Designing a minibinder against an Hpt domain from a Campylobacteraceae bacterium

Target, Hpt domain-containing protein: MKIDIESLAAKLGFENEEVAMLLEMFLETAHASMQALKVAIEMDDFDAIREHAHSIKGSAANLTLEPLYLAAKTLEEAAKAQQAIDYMQHYAQLEALISEISVPEVI
Starting binder, a minibinder of 78 residues: MSRKKLEELSDEELEELAKEMFERYAVSQAERLGMDPEEYIRQGYEEYEEAKANGDPVDSSSPGGILADIFRALKKLQ

The predicted pose of the binder on its target:
Amino acid sequence: MKIDIESLAAKLGFENEEVAMLLEMFLETAHASMQALKVAIEMDDFDAIREHAHSIKGSAANLTLEPLYLAAKTLEEAAKAQQAIDYMQHYAQLEALISEISVPEVI
Amino acid sequence: MSRKKLEELSDEELEELAKEMFERYAVSQAERLGMDPEEYIRQGYEEYEEAKANGDPVDSSSPGGILADIFRALKKLQ
């Protein structure tokens, strides 16, 4: 997803630099959760899929990253119900959204 | 407030800054969540201090978890 830093900062009540800092931490945590999520999908471990999707969903909600929140929520709900969806396709959608997040340098 | 000045702050100074940021977040987000900003802040401080005293992680989606995440982000910039 593409992020307008100035708009997000105003929405959260932060300065641009503060939001940039929080986004960098979010990306670091999200990448770790995505690695674990991929392994969980490969192992057909529904409890682990739900757990890691929940983590991404919660972090995205805190920063009001709506597209990422909705994509993670879909994965979490599907895993909770053990639905027969294409989990790796949904993983790829999450990865694409995260990969488009760019944090500008603050000078 | 600048990244350069953050590098020289003590942990106590960073924690104080994190609390200031959290209170601004609380004002802007509690209205959206249908919650009293003062109650949101009180809950966050209680959860954060309890987790810190016990060495336990805080649920990152809770008010206390947000405060902890802000502090962790500030420390990472050092």

Hpt domains relay phosphoryl groups in bacterial signalling through a conserved histidine. The site here is a largely helical face of the target. Its greasy part is formed by L12, F14, M21, L22 and M25, with acidic E17, E18 and E28 around it and a polar patch at H54, G58 and N62. The binder covers it mainly with two helices. From helix 2, M21 sits against target F14, E18 and M21, R24 forms a salt bridge with target E18, and Y25 rests on target L12 and F14. From helix 4, I66 touches target N62, while D69, R72, A73, L74 and L77 line up along target M21 and M25, and K76 pairs with target E28. The loop before helix 4 brings S60 to target N62. Both the structures and the effects on binding described here are computed, plausible estimates rather than laboratory measurements.

The first design carries Y25I, A73W and L77W, and its predicted binding is much weaker than the starting design's, which remains the baseline. Y25 gives up an aromatic ring and a side-chain H-bond to the backbone of target N62. A73 and L77 both lie against target M21, and A73 also meets M25. The model finds no reliable placement for the new side chains; two bulky tryptophans probably crowd this closely filled strip, though the three edits cannot be separated.

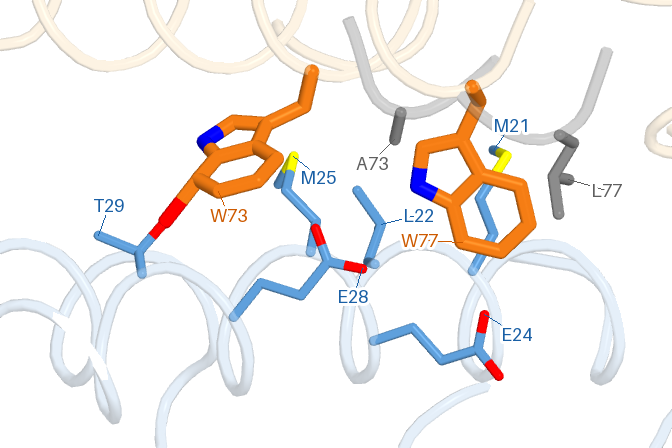
Close-up of A73W and L77W, with the old side chains in gray, the new ones in orange and target residues including M21, L22 and M25 in blue. These views use one predicted model apiece and draw its polar contacts as dashes; the description keeps to bonds found in a majority of the models.

The next design combines M21L, R72M and A73W. The calculation strongly disfavors it, and the baseline stands. M21L and R72M exchange side chains that touch target M21 and M25 for other greasy ones, while A73W puts a large ring where a small alanine sat between those same methionines. Size at position 73 is a likely problem, but again the pose is too uncertain to assign blame.

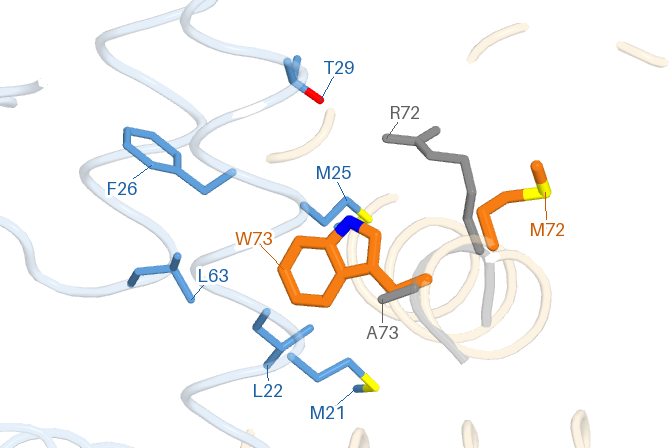
Close-up of R72M and A73W, laid onto the earlier design's pose, beside target residues including M21, L22 and M25.

R24K, I70L and K76Y come together in the following design, and computed binding goes down sharply, so nothing is carried forward. R24 had held target E18 by a salt bridge and the backbone of target G13 by a side-chain H-bond. I70 had only a light touch on target F14 and L22. K76Y removes the positive charge that faced target E28, a plausible cost, but the modelled interface is not trustworthy enough to show which edit matters.

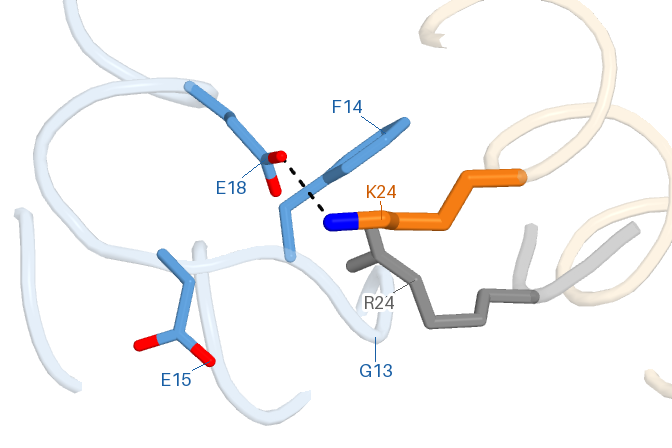
Close-up of R24K beside target G13, F14, E15 and E18.

With R24Q, D69N and R72K, predicted binding is again far weaker, and the baseline is unchanged. Glutamine is neutral, so it cannot keep the salt bridge from R24 to target E18, which may explain part of the drop. D69 and R72 both lie against target M25, and their replacements are similar in size. None of the three is placed with confidence.

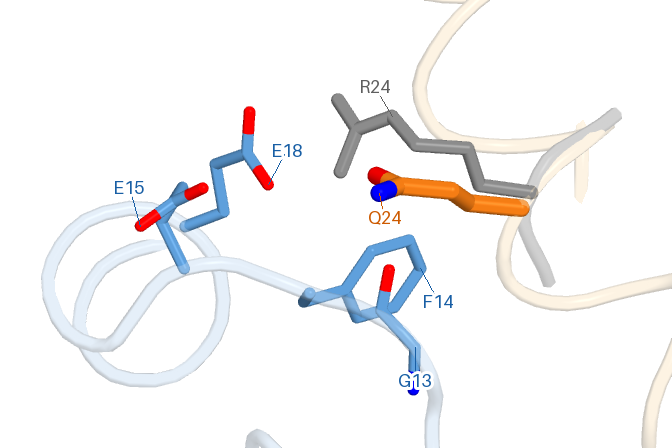
Close-up of R24Q, laid onto the earlier design's pose, beside target G13, F14, E15 and E18.

A smaller set follows, I70V with K76S. It is disfavored by the calculation, plainly though less severely than the designs before it, and the baseline holds. I70V trims a side chain that grazes target F14 and L22. K76S exchanges a long, charged residue for a short, neutral one, so the salt bridge to target E28 is presumably lost, although the new contacts are not reliably modelled.

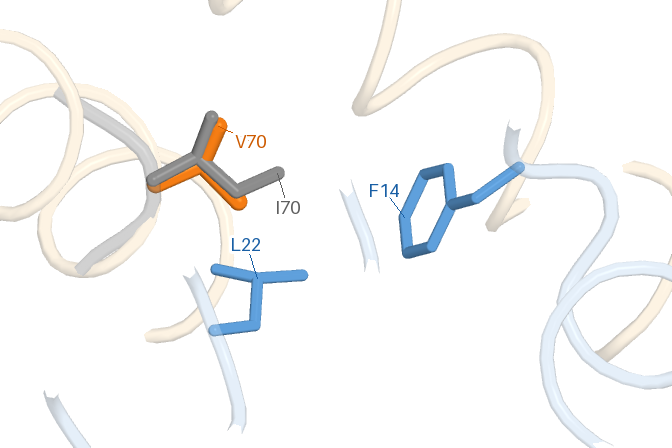
Close-up of I70V beside target F14 and L22.

The next design has R24E, S28T and D69P, and computed binding falls steeply; the baseline remains. At position 24 a positive charge becomes a negative one next to target E18, where repulsion is expected. D69P also puts a proline, which suits helices poorly, inside helix 4. S28T is the mildest change, at a residue that reaches the backbone of target L12. The pose is unreliable, so their shares stay unknown.

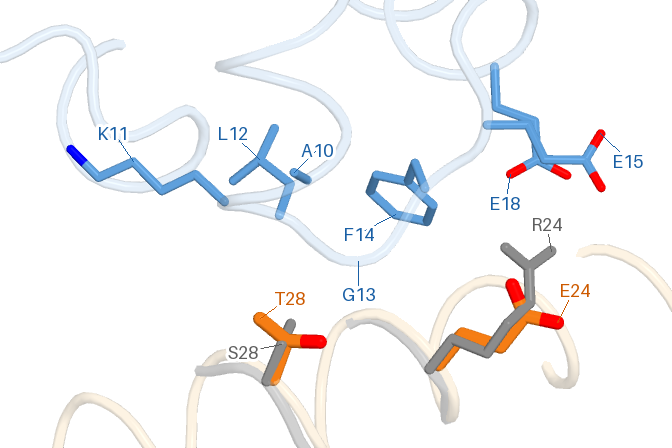
Close-up of R24E and S28T beside target residues including L12, G13, F14 and E18.

Q29A, S61N and A73M are joined next, and predicted binding is weaker, so the baseline does not move. This time the contacts can be read. Q29 loses its side-chain H-bond to the backbone of target K11, and A29 touches nothing steadily. N61 gains an H-bond to target H54, and binder R32 now meets target T64. M73 still touches target M25 but no longer target M21. The lost contacts seem to outweigh the gains.

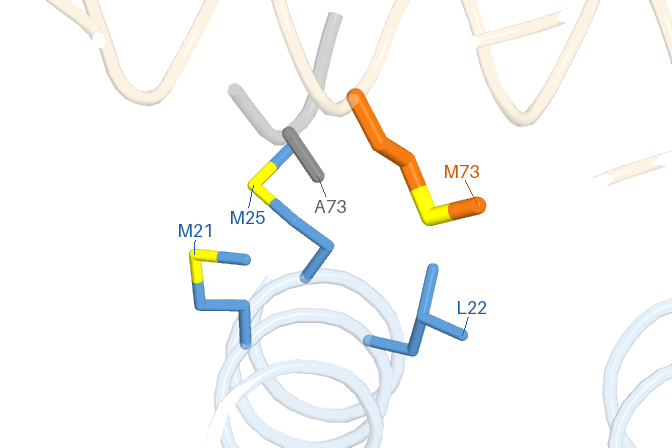
Close-up of A73M beside target M21, L22 and M25.

Y25F and D69L make up the following design; the calculation disfavors it, and the baseline stays. F25 keeps its ring against target L12 and F14, but without the tyrosine hydroxyl the H-bond to the backbone of target N62 is gone. L69 still lies on target M25, now joined by K76. R24 also loses its H-bond to the backbone of target G13. The missing polar contacts are a reasonable explanation, with the two edits unseparated.

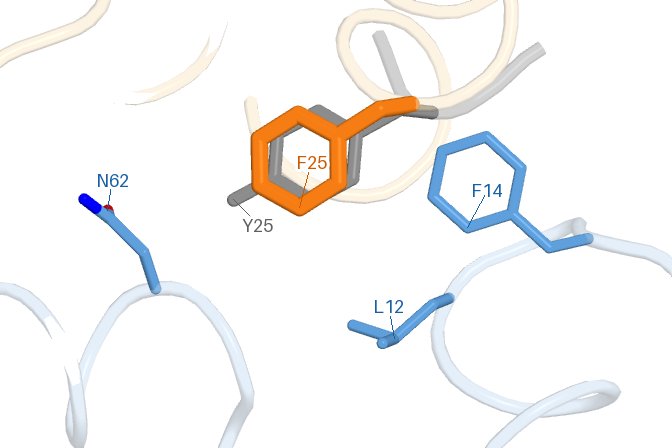
Close-up of Y25F beside target L12, F14 and N62.

Now come S2N, in the N-terminal loop, and G65S, at the start of helix 4. Predicted binding is much stronger, and this design becomes the baseline. N2, like S2 before it, has no steady contact with the target. S65 forms an H-bond to target N62 where glycine had no side chain to offer one. Y25 now also touches target N62, and S60 and S61 settle on target G58, while the backbone H-bond from S60 to target N62 is lost. The serine looks the likelier contributor, but the edits were not tested apart.

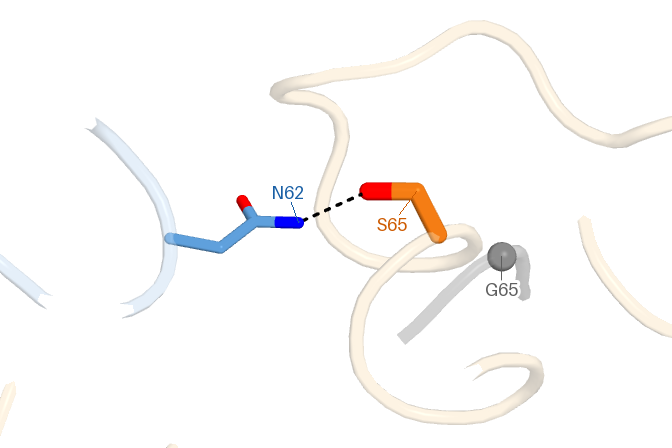
Close-up of G65S beside target N62.

On that baseline, E8D, S28H and L74M are added. Computed binding goes up again, and all three edits are carried forward. D8 remains away from the target. S28 had only grazed the target in the new baseline, whereas H28 rests firmly on target K11, L12 and G13, as its larger ring might allow. M74 keeps the contact with target M21 that L74 had. Binder M1 also gains a backbone-to-backbone H-bond with target E17.

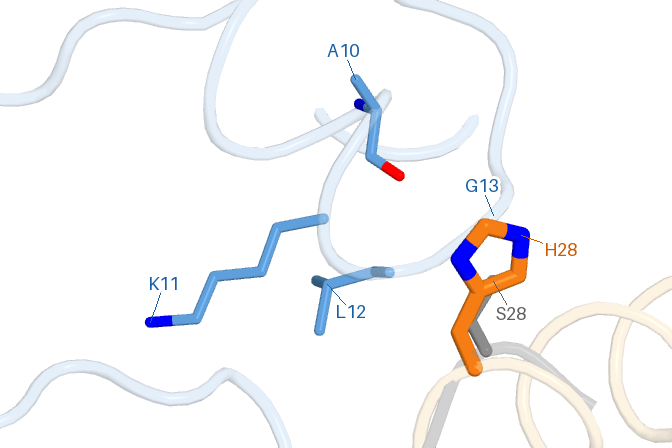
Close-up of S28H beside target A10, K11, L12 and G13.

M21H, R72L and K76N are the next edits, and predicted binding drops far below the baseline, which is kept. H21 holds on to target E18, now with an H-bond, but leaves target F14 and M21, so a polar ring has replaced a greasy contact. L72 still touches target M25. N76 is neutral and no longer reaches target E28. The M1 bond to target E17 disappears as well, leaving several possible causes.

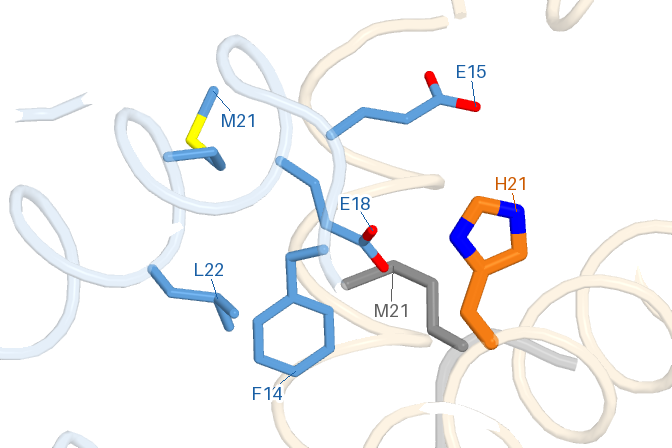
Close-up of M21H beside target residues including F14, E18 and M21.

The design with D69N, R72K and M74A is disfavored by the calculation, by a plain margin, and the baseline stands. N69 and K72 both stay on target M25. A74 is the visible change: its short side chain hardly meets target M21, which M74 had covered. New H-bonds from D59 to target H54 and from the S60 backbone to target N62 do not make up the difference.

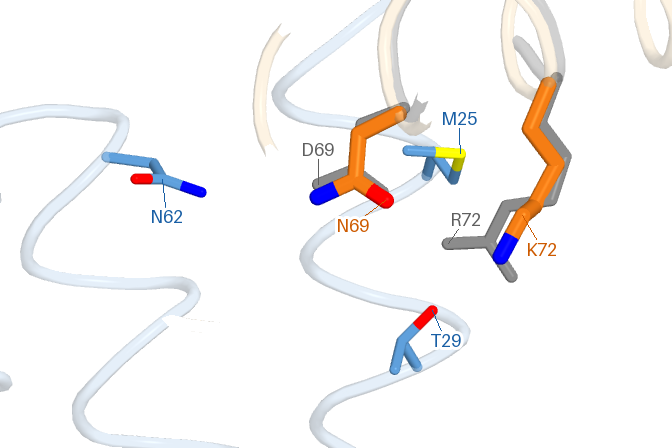
Close-up of D69N and R72K beside target M25, T29 and N62.

M21R, I66L and R72V follow, and computed binding is much weaker, so the baseline is retained. R21 gains a salt bridge with target E18 and still touches target F14, but loses target M21; a charged group is probably a poor exchange in this mostly greasy spot. L66 and V72 keep the contacts of I66 and R72. Q29 and S61 gain H-bonds to the target, while M1 loses its contacts with target E17, E18 and M21.

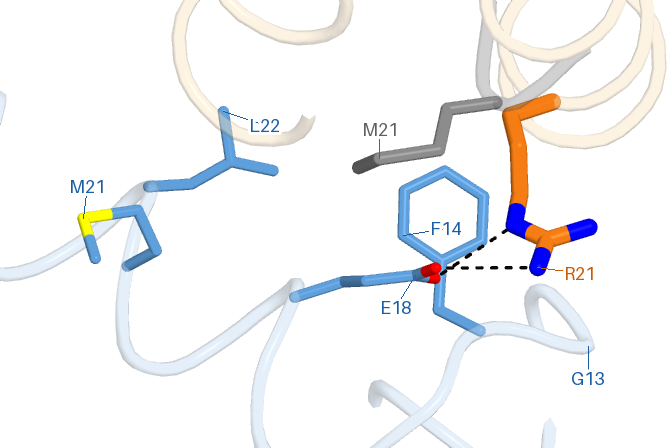
Close-up of M21R beside target residues including F14, E18 and M21.

With R24H, D69P and M74F, the prediction is again far worse, and the baseline is unchanged. Histidine is shorter than arginine and less reliably charged, so it may not hold target E18 as R24 does. D69P places proline within helix 4, and M74F puts an aromatic ring by target M21. The model gives no dependable pose, so these remain suspicions.

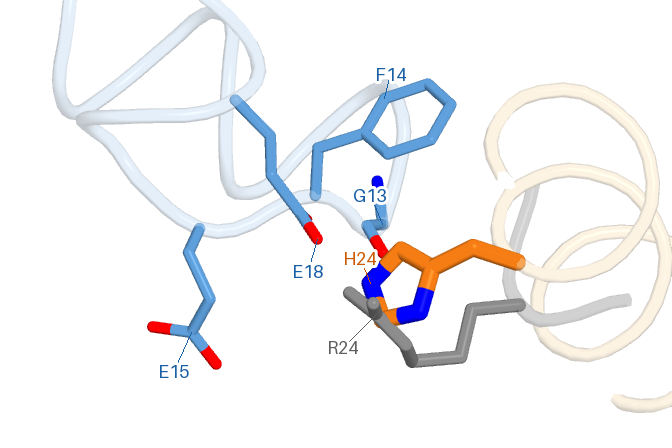
Close-up of R24H beside target G13, F14, E15 and E18.

The next design brings I41K, S62E and I66M. Predicted binding is stronger, and the three edits join the baseline. K41, in helix 3, is clear of the target, as I41 was, and E62 gives up only a faint touch on target N62. M66 keeps target N62 and adds target F14, perhaps because methionine is longer and more flexible than isoleucine. In the loop, D59 gains an H-bond to target H54, and the S60 side chain gains one to the backbone of H54. Which edit matters most is not isolated.

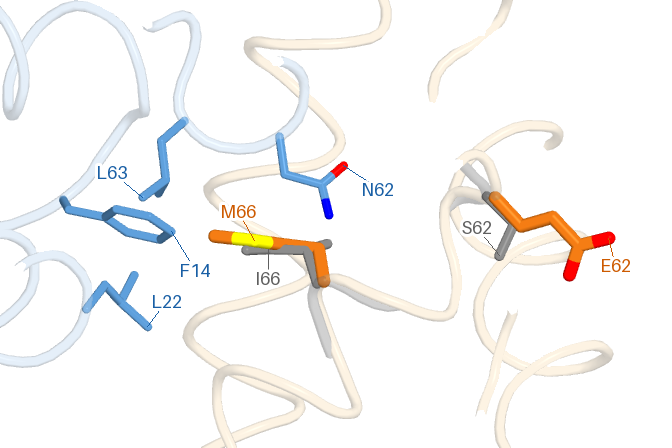
Close-up of S62E and I66M beside target F14, L22, N62 and L63.

S60Q and A73I are tested on this baseline, and computed binding goes down by a large amount; neither is kept. Q60 still rests on target G58 and bonds to target S59, but loses the H-bond S60 made to the backbone of target H54. I73 touches target L22 and M25 and gives up target M21. M1 and I70 lose contacts too. The longer side chains may both disturb a close fit.

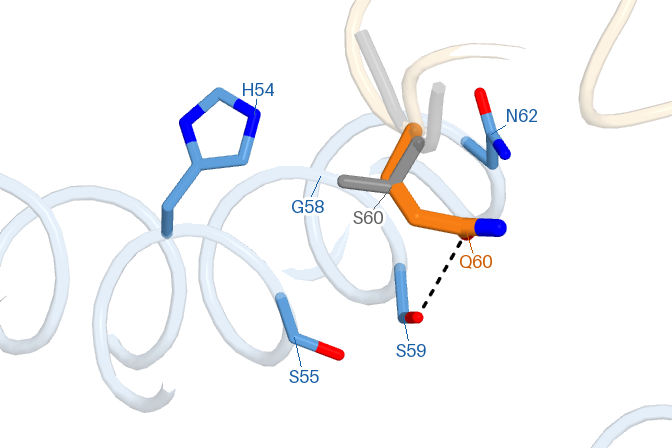
Close-up of S60Q beside target residues including H54, G58 and S59.

M21I, R24Q and S60L arrive together, and the calculation strongly disfavors them, leaving the baseline as it was. R24Q removes the charge that pairs with target E18, and S60L replaces a small polar residue, bonded to the backbone of target H54, with a greasy one that cannot form that bond. M21I is the gentlest change in polarity. The uncertain pose does not let the three be ranked.

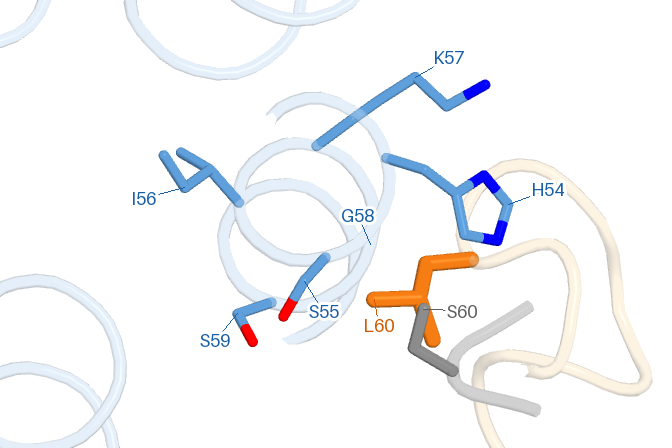
Close-up of S60L beside target residues including H54, G58 and S59.

In the following design, S65G, M66P and M74L are combined, and predicted binding is far weaker; the baseline stays. G65 has no side chain to bond target N62. P66 keeps target N62 but drops target F14, while L74 still covers target M21. The H-bonds from D59 and S60 to target H54 vanish as well. Loss of polar and greasy contacts together fits the result, without singling out one edit.

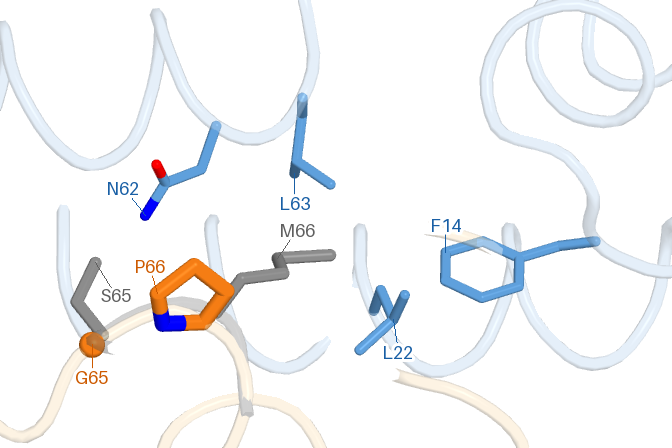
Close-up of S65G and M66P beside target F14, L22, N62 and L63.

Q29M and M66K form the next design. It is strongly disfavored by the calculation, and the baseline is kept. K66 still touches target F14 and N62, though a charged group beside F14 may be costly. M29 has only slight contacts, much like Q29. R32 gains a salt bridge with target E66, but M1 loses target E17 and D69 loses target M25. These shifts do not fully explain so large a drop.

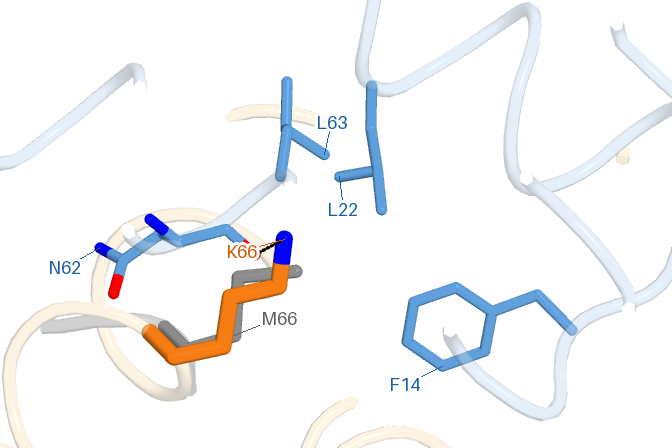
Close-up of M66K beside target F14, L22, N62 and L63.

The best design overall is therefore the one that introduced I41K, S62E and I66M, which also carries S2N, G65S, E8D, S28H and L74M. Its predicted binding is far stronger than the starting design's, and its modelled interface is confident.

Final binder: MNRKKLEDLSDEELEELAKEMFERYAVHQAERLGMDPEEYKRQGYEEYEEAKANGDPVDSSEPGSMLADIFRAMKKLQ

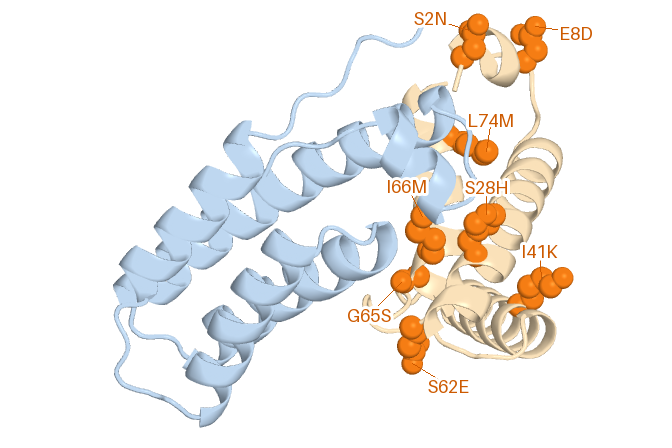
The whole final complex, with the target in pale blue, the binder in pale orange and the side chains that differ from the start as orange spheres.

What the predictions favor is a greasy core with well-placed polar partners around it. At position 21, methionine suits target F14 and M21; leucine, isoleucine, histidine and arginine all appear in weaker designs, always with other edits. Position 74 favors methionine against target M21, with alanine, phenylalanine and leucine in designs that lose. Position 66 also favors methionine, which spans target F14 and N62; leucine, proline and lysine there accompany losses. Position 73 appears to want something small, since tryptophan, methionine and isoleucine all come with weaker predictions.

Charge matters at the rim. R24 faces target E18, and no design replacing it does well, even with lysine, though never as a lone edit. K76 opposite target E28 is likewise best left positively charged. Y25 offers both a ring and a hydroxyl, and the designs lacking either fare worse. Serines at 60 and 65 serve the polar patch around target H54 and N62, and histidine at 28 covers target K11, L12 and G13.

What to avoid, on these predictions, is bulk at 73, a neutral or acidic residue at 24, a long or greasy residue at 60, and proline within helix 4. Nearly all of this rests on edits made in groups, so each position is best read as a tendency, and testing the edits singly would sharpen it.